Antibody mutations and predicted binding to a DUF4911 protein

The target was a DUF4911 domain-containing protein from Geobacteraceae.

Target sequence: MYLTVTRYFRVSRREMVYLKFITEAYEGLLTVSTVDKTGGVVRISYPACSRQDADDLLRALAGEISLVETEPPPARANPIASSDSTMSPS

Starting antibody Fv, each chain numbered sequentially: VH: EVQLVESGGGLVQPGRSLRLSCTASGFTFSSYFMSWVRQAPGKGLEWVAEITRRVLLYHTEYAESVKGRFTISRDDSKSIVYLQMNSLRTEDTALYYCTRIDFVEIPSLLGSAPYMDVWGKGTTVTVSS VL: DIQMTQSPSSVSASVGDRVTITCRASQSIEIFLNWYQQKPGKAPKLLIYAASSLQSGVPSRFSGSGSGTDFTLTISSLQPEDFASYFCQQGGDVSWTFGGGTKVEME

Folding the sequences together gives this model.
């Protein structure tokens, strides 16, 4: 059983394209979803057991594109992000 | 000192293919995104394609007008960017510029702003029956 | 694709005149807008990046302003070497687009 880590980032519209391309190339490691098109906020999700590999990829990408970690958009929180962050036993 | 030199242009018939080359010098080629921009005779500028760097797996983007027919690629060991143009049409007739893309970080926007800071002199492609 | 509507398409002006060129984007591009100058028979040259930042070596009579969808290039006092075509270009999306251009010519 795998718990999901969920993090939120602000990225430009242009750099979101690069982010999505890279995450698709690393099939199954990261899932990227747009949660605020106007504010440029994306949600990035990955299994807790993959945390080290996913964090390493995100760290490498932050050297090439502007990824600034943020909180969920004020209008609503992602229910999965809230619960998954507290339930990561591995 | 910093230079981009395009070559490979010429007169070709519709439906045929042509490959453009752009040789870069005077800078660390592998550190920059590259692009092609074209200008039809007496007309404005039209972006054609871009290619990123190795860390972004050389991701490419294309203008809708050329998607599926043109392919941008690069050889970092030779400092060359290419444009393979297949299924050429008369509306592809233009002067083709190679450009270097650079970025400036914008702290207030938490992102980077791109711009084309170096342009070649262009190579002419004429597609005519 | 983000459409860039540039106006006017041409302007006749005299040395010393103040010239204003505008670009409007079909959707917000924040400040990701660049301005280029092109003289006949020459490649374009970058003037302004990020809406208002002056490229090195560009005279201070050139200035850019705007954000979101509406942008302006201003030449405060036109000089003989400024008769040229000017293009705006958005970099807010991966599909780069240029405005249609503005030809500044001698009256």
């Amino acid at each position: 059983m795998y718990l999901t880590v969920t993090r939120y980032f602000r990225v430009s519209r242009r750099e979101m394209v690069y982010l999505k391309f890279i995450t698709e190339a690393y099939e199954g490691l990261l899932t990227v979803s747009t949660v605020d098109k106007t504010g440029g906020v994306v949600r990035i999700s990955y299994p807790a057991c993959s945390r080290q590999d996913a964090d390493d990829l995100l760290r490498a990408l932050a050297g090439e594109i502007s990824l600034v970690e943020t909180e969920p958009p004020p209008a609503r929180a992602n229910p999965i992000a809230s619960s998954d962050s507290t339930m990561s036993p591995s | 000192e910093v230079q981009l030199v395009e070559s490979g242009g010429g007169l070709v018939q519709p439906g045929r293919s042509l490959r453009l080359s752009c040789t870069a010098s005077g800078f660390t080629f592998s550190s920059y995104f590259m692009s092609w921009v074209r200008q039809a005779p007496g007309k404005g500028l039209e972006w054609v394609a871009e290619i990123t760097r190795r860390v972004l797996l050389y991701h490419t983007e294309y203008a809708e007008s050329v998607k599926g027919r043109f392919t941008i690629s690069r050889d970092d060991s030779k400092s060359i960017v290419y444009l393979q143009m297949n299924s050429l049409r008369t509306e592809d007739t233009a002067l083709y510029y190679c450009t270097r893309i650079d970025f400036v970080e914008i702290p207030s926007l938490l992102g980077s702003a791109p711009y084309m800071d170096v342009w070649g002199k262009g190579t002419t492609v004429t597609v005519s029956s | 694709d983000i459409q860039m509507t540039q106006s006017p398409s041409s302007v006749s002006a005299s040395v010393g005149d103040r010239v204003t060129i505008t670009c409007r984007a079909s959707q917000s591009i924040e400040i990701f807008l660049n301005w280029y100058q092109q003289k006949p028979g020459k490649a374009p040259k970058l003037l302004i990046y990020a809406a208002s930042s002056l490229q090195s070596g560009v005279p201070s009579r050139f200035s850019g302003s705007g954000s979101g969808t509406d942008f302006t290039l201003t030449i405060s006092s036109l000089q003989p070497e400024d008769f040229a075509s000017y293009f705006c270009q958005q970099g807010g999306d991966v599909s780069w687009t240029f405005g249609g251009g503005t030809k500044v010519e001698m009256e």

All structures and binding outcomes here were computed predictions, not laboratory measurements.

Round 1 combined heavy-chain L110M with light-chain V94Y. The leucine lay against target R10 and V68, and the valine against target R14, V17 and Y18. The variant seemed, in prediction, to bind less strongly than the starting design. It had no reliable modelled position on the target. Tyrosine may have been too bulky for the valine's place against the helix, but neither mutation was tested alone.

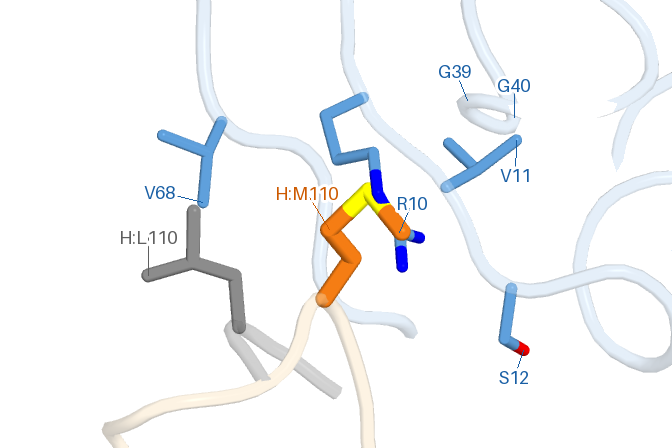
Heavy-chain L110M laid onto the earlier design's pose near target R10, S12 and V68, with the old side chain gray, the new one orange and target residues blue. Only one of the repeated predictions is pictured each time, with dashes for its possible hydrogen bonds; the discussion ignores those that don't recur across predictions.

Round 2 made heavy-chain G111E and P114E and light-chain E30N. The glycine grazed target E15 and S66, the proline rested on target R14, and light-chain E30 had no consistent partner. Binding was predicted to be weaker than that of the starting design. The contacts could not be resolved, though two new carboxylates near target E15 could plausibly have been repelled.

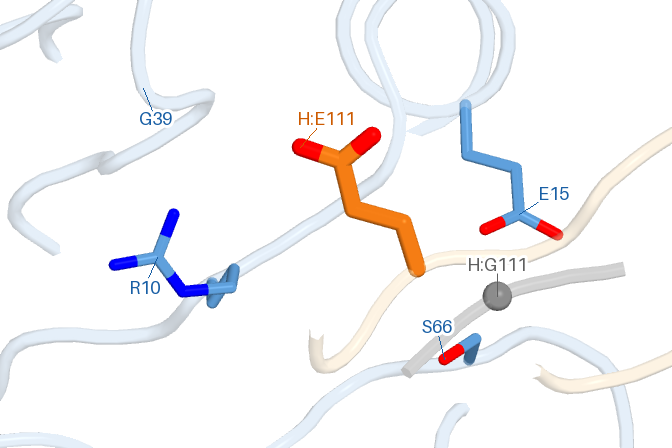
Heavy-chain G111E with target R10, E15 and S66.

Round 3 paired heavy-chain R53K and H59V. The arginine formed a salt bridge with target E64, and the histidine touched target Y18 and F21. For this variant, the predicted strength of binding shrank, so the starting design stayed. Its placement was uncertain. Lysine kept the charge with a different geometry, and valine may have been too short to reach the aromatic rings.

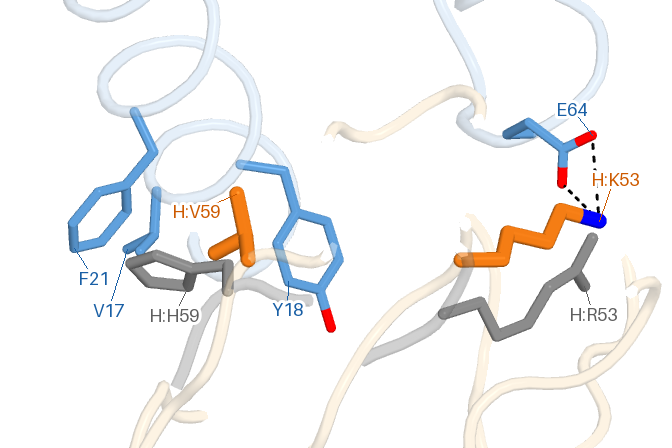
Heavy-chain H59V and R53K with target V17, Y18, F21 and E64.

Round 4 made one mutation, heavy-chain P114Y, at the CDR-H3 proline that touched target R14. Carrying it, the antibody had better predicted binding than the starting design and became the best design so far. The tyrosine lay against target R14, E15 and Y18 and hydrogen-bonded to E15. Its ring probably covered more of the helix while its hydroxyl offered the carboxylate a donor, which the glutamate tried here earlier would not have supplied.

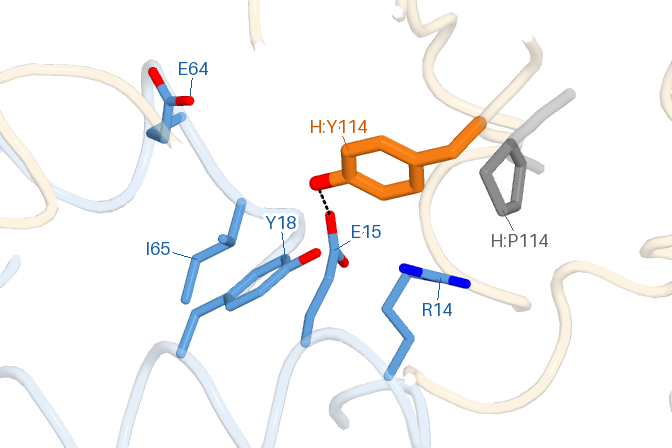
Heavy-chain P114Y with target R14, E15, Y18, E64 and I65.

Round 5 tried heavy-chain L109Y and L110H. In the best design so far, the first leucine touched target V68 and the second only brushed target S12. Predicted binding after these mutations was about the same, and they were not kept. The tyrosine found no stable partner, while the histidine contacted target R10 and V68 and made a backbone hydrogen bond with S12. Heavy-chain S112 also gained a hydrogen bond to target E15. The gains and losses may have cancelled.

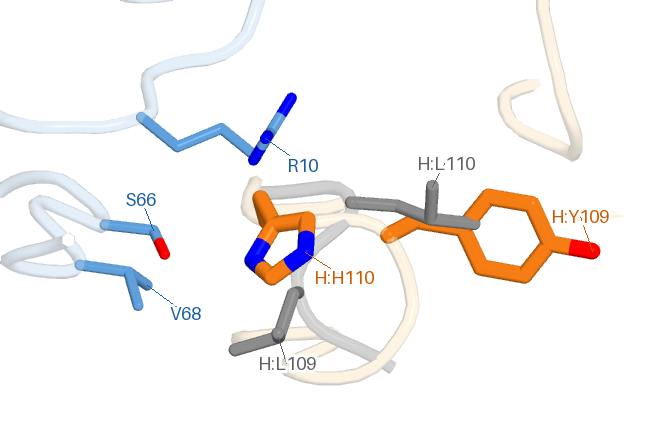
Heavy-chain L110H and L109Y with target R10, S66 and V68.

Round 6 combined heavy-chain H59Y and L110G with light-chain G92S. The histidine sat against target Y18 and F21, while the leucine only skimmed target S12, and the glycine target R13 and R14. Following these mutations, the antibody was predicted to bind more strongly, and all three were carried forward.

The tyrosine added a contact with target V17, and heavy-chain G110 paired its backbone with that of target V11 and S12. Light-chain S92 hydrogen-bonded to target R13 and, backbone to backbone, to R14. Heavy-chain G111 and S112 gained hydrogen bonds to target S66 and E15 respectively, while light-chain S28 lost its bond to target R13. Glycine may have let CDR-H3 settle closer, but no one mutation could be credited.

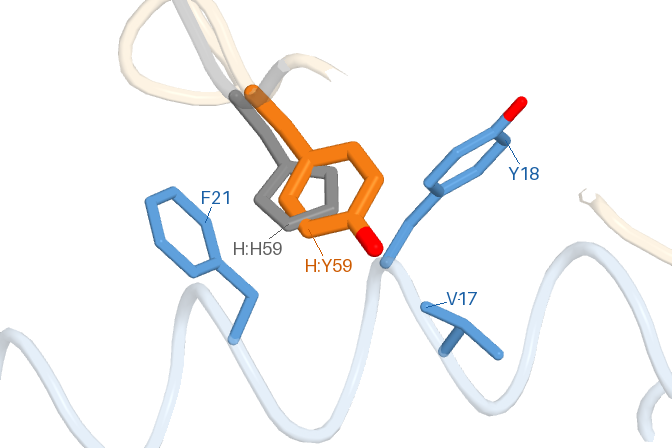
Heavy-chain H59Y with target V17, Y18 and F21.

Round 7 made heavy-chain E50V, replacing a glutamate that formed a salt bridge with target R14 and a hydrogen bond with target Y18. This variant appeared in the model to bind less strongly than the best design so far. Valine made no lasting contact. Other contacts came and went, with light-chain V94 leaving target Y18, for example. The likeliest cause was the loss of a carboxylate that served two target side chains at once.

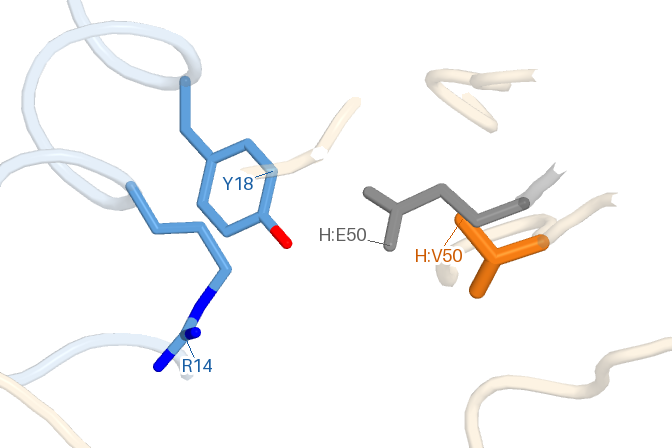
Heavy-chain E50V with target R14 and Y18.

Round 8 paired heavy-chain E50R and S112Y. The glutamate held target R14 and Y18, and the serine hydrogen-bonded to target E15 through both backbone and side chain. Computed binding was far weaker than for the best design so far, and no dependable complex emerged. Arginine would be expected to repel target R14, and tyrosine may not have fitted the serine's space.

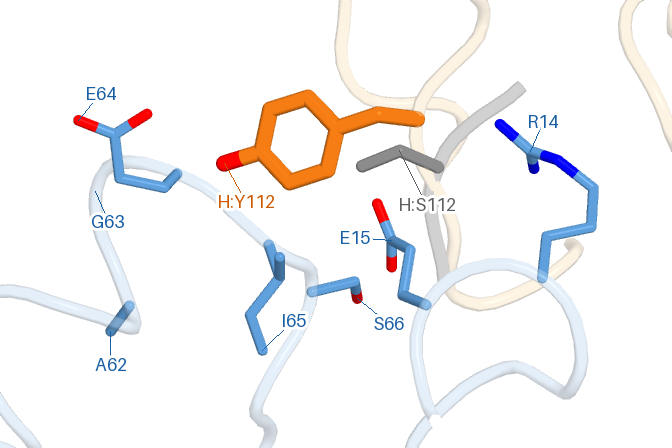
Heavy-chain S112Y with target R14, E15, E64, I65 and S66.

Round 9 made heavy-chain R53T and Y59H and light-chain S92L. The arginine paired with target E64, the tyrosine covered target V17, Y18 and F21, and the serine bonded to target R13 and R14. For this variant, predicted binding fell far below the best design so far. The model could not place it with confidence. Disturbing three contact sites together may have been too much, though their shares were unknown.

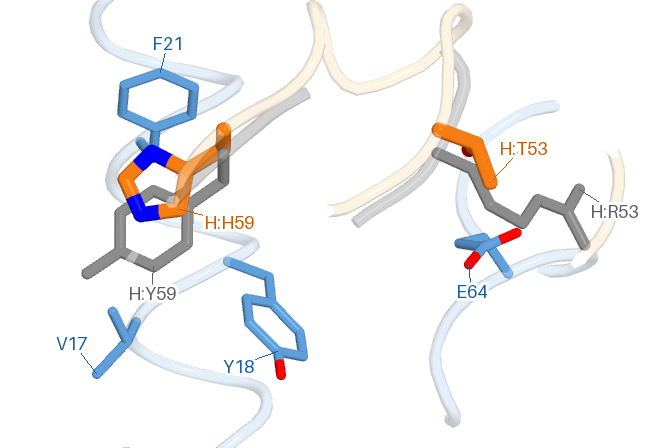
Heavy-chain Y59H and R53T laid onto the earlier design's pose, with target V17, Y18, F21 and E64.

Round 10 combined heavy-chain R53T with heavy-chain F103K. The arginine held the salt bridge to target E64, which the phenylalanine scarcely reached. Carrying both mutations, the antibody was greatly improved in predicted binding and became the best design so far.

The lysine took over the salt bridge to target E64 and hydrogen-bonded to its backbone. The threonine also touched and hydrogen-bonded to that glutamate. Heavy-chain L56 gained contact with target I65, while light-chain F32 lost contact with target S12. The pair probably worked together, with CDR-H3 supplying the charge and CDR-H2 a short polar partner. Since heavy-chain R53T also appeared in round 9, its value could not be read apart from its companions.

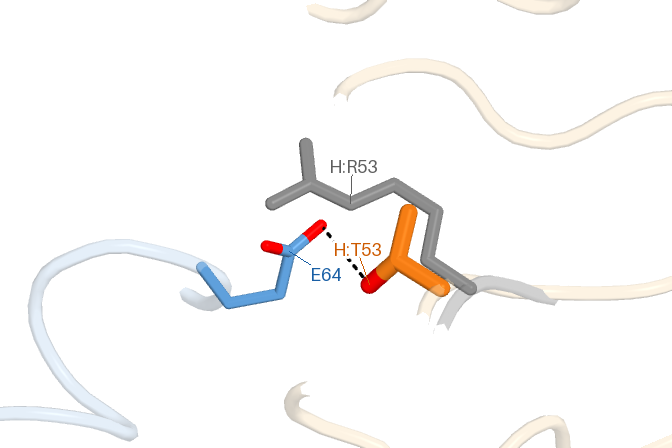
Heavy-chain R53T with target E64.

Round 11 made heavy-chain E50G and L57Y and light-chain D93S. The glutamate engaged target R14 and Y18, the leucine touched target I22, and the aspartate's backbone bonded to target R14. Predicted binding afterwards was far weaker. The serine preserved the backbone bond and the tyrosine lay on target F21 and A25, but the glycine had no steady partner. Among other shifts, heavy-chain L56 left target I22 and heavy-chain Y114 left target Y18. Given round 7, the missing carboxylate was the leading suspect.

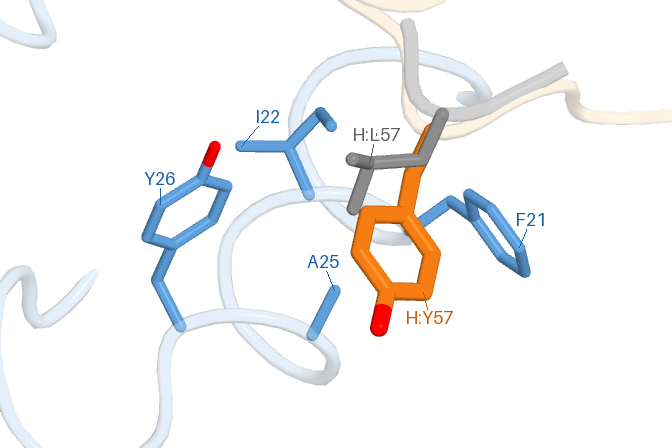
Heavy-chain L57Y with target F21, I22, A25 and Y26.

Round 12 combined heavy-chain F33I and L56K with light-chain S92E. The phenylalanine touched target Y18, the leucine nestled among target Y18, I22, E64 and I65, and the serine bonded to target R13 and R14. Following these mutations, the antibody was expected to bind more weakly. The isoleucine still touched target Y18, and the glutamate gained a salt bridge with target R13. However, the new lysine kept only target Y18 and I22, and target E64 lost its contacts with heavy-chain T53 and its salt bridge with heavy-chain K103. A charge in a largely hydrophobic site may have unsettled that neighbouring network.

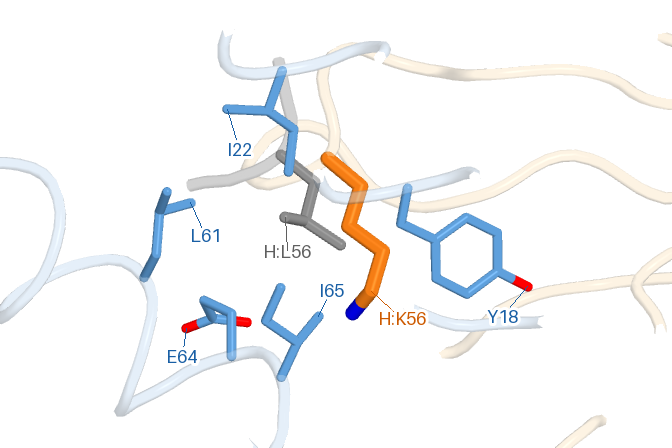
Heavy-chain L56K with target Y18, I22, L61, E64 and I65.

Round 13 made heavy-chain Y59K, removing the ring that spanned target V17, Y18 and F21. The modelled variant seemed to bind about as strongly as the best design so far, which was retained. Lysine touched only target F21. Its long aliphatic stem may have been enough, suggesting that an aromatic ring was not essential here.

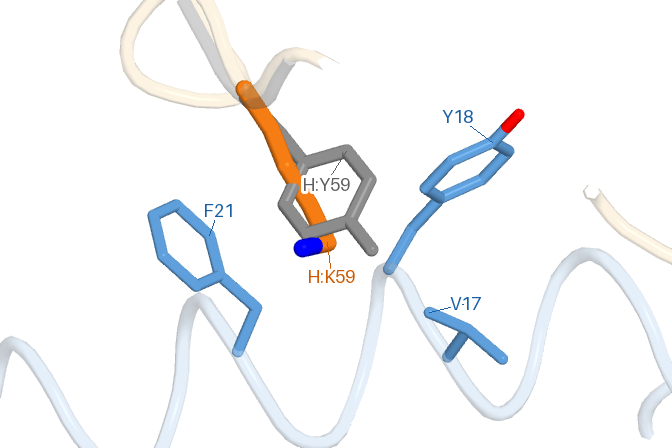
Heavy-chain Y59K with target V17, Y18 and F21.

Round 14 paired heavy-chain V55A and G110S. The valine touched target E64, and the glycine shared a backbone hydrogen bond with target S12. Computed binding roughly matched the best design so far, and neither mutation was kept. Alanine still reached target E64, and serine lay against target R10 and V68. Heavy-chain T53 lost contact with target E64, as did heavy-chain L56 with target I65. The contacts did not explain why these losses cost so little.

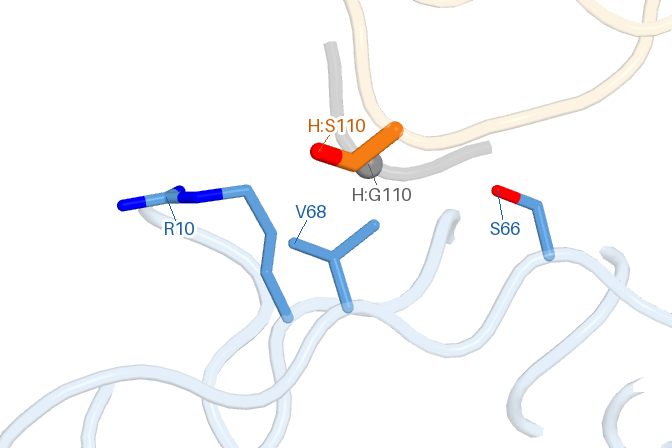
Heavy-chain G110S with target R10, S66 and V68.

Round 15 made heavy-chain V55M at the same valine beside target E64. For this variant, the predicted strength of binding stayed about level, and valine was retained. Methionine reached target A60 and L61 as well as E64. The extra contact may only have offset the cost of ordering a flexible side chain.

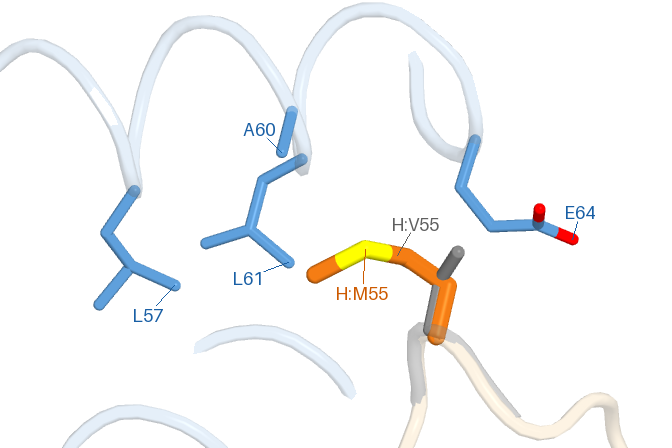
Heavy-chain V55M with target L57, A60, L61 and E64.

The best design overall came from round 10 and was predicted to bind far more strongly than the start, with a confidently modelled interface. It carried heavy-chain R53T, H59Y, F103K, L110G and P114Y, and light-chain G92S.

Final sequence: VH: EVQLVESGGGLVQPGRSLRLSCTASGFTFSSYFMSWVRQAPGKGLEWVAEITTRVLLYYTEYAESVKGRFTISRDDSKSIVYLQMNSLRTEDTALYYCTRIDKVEIPSLGGSAYYMDVWGKGTTVTVSS VL: DIQMTQSPSSVSASVGDRVTITCRASQSIEIFLNWYQQKPGKAPKLLIYAASSLQSGVPSRFSGSGSGTDFTLTISSLQPEDFASYFCQQGSDVSWTFGGGTKVEME

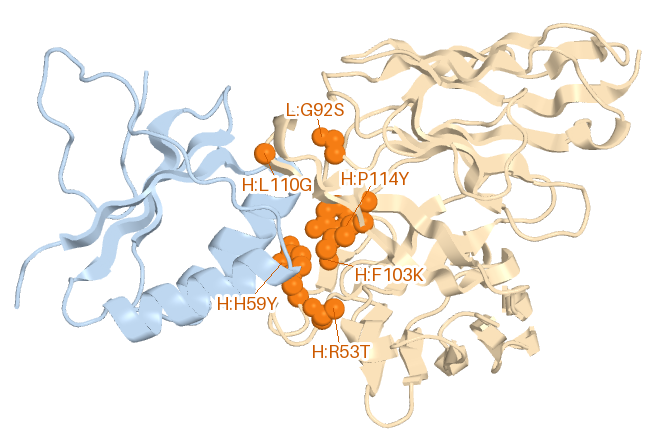
The whole final complex, with the target pale blue, the antibody pale orange and side chains that differ from the start as orange spheres.

The predictions favored matched partners for three charged target residues. Target R14 was held by an acid at heavy-chain 50 and by backbone bonds from light-chain 91 to 93. Target E15 suited hydroxyl donors at heavy-chain S112 and Y114, the latter being the only gain isolated to one mutation. Target E64 was best served by lysine at heavy-chain 103 together with threonine at 53. Around target V17, Y18, F21 and I22, the favored design placed hydrophobic or aromatic side chains at heavy-chain 33, 56, 57 and 59 and light-chain 94.

Heavy-chain 55, 59 and 110 tolerated some variety, and added contacts alone did not ensure stronger predicted binding. The predictions most clearly disfavored replacing heavy-chain E50. Less certainly, because the mutations came in groups, they disfavored acids near target E15, a charge at heavy-chain 56, and bulky rings at heavy-chain 112 or light-chain 94.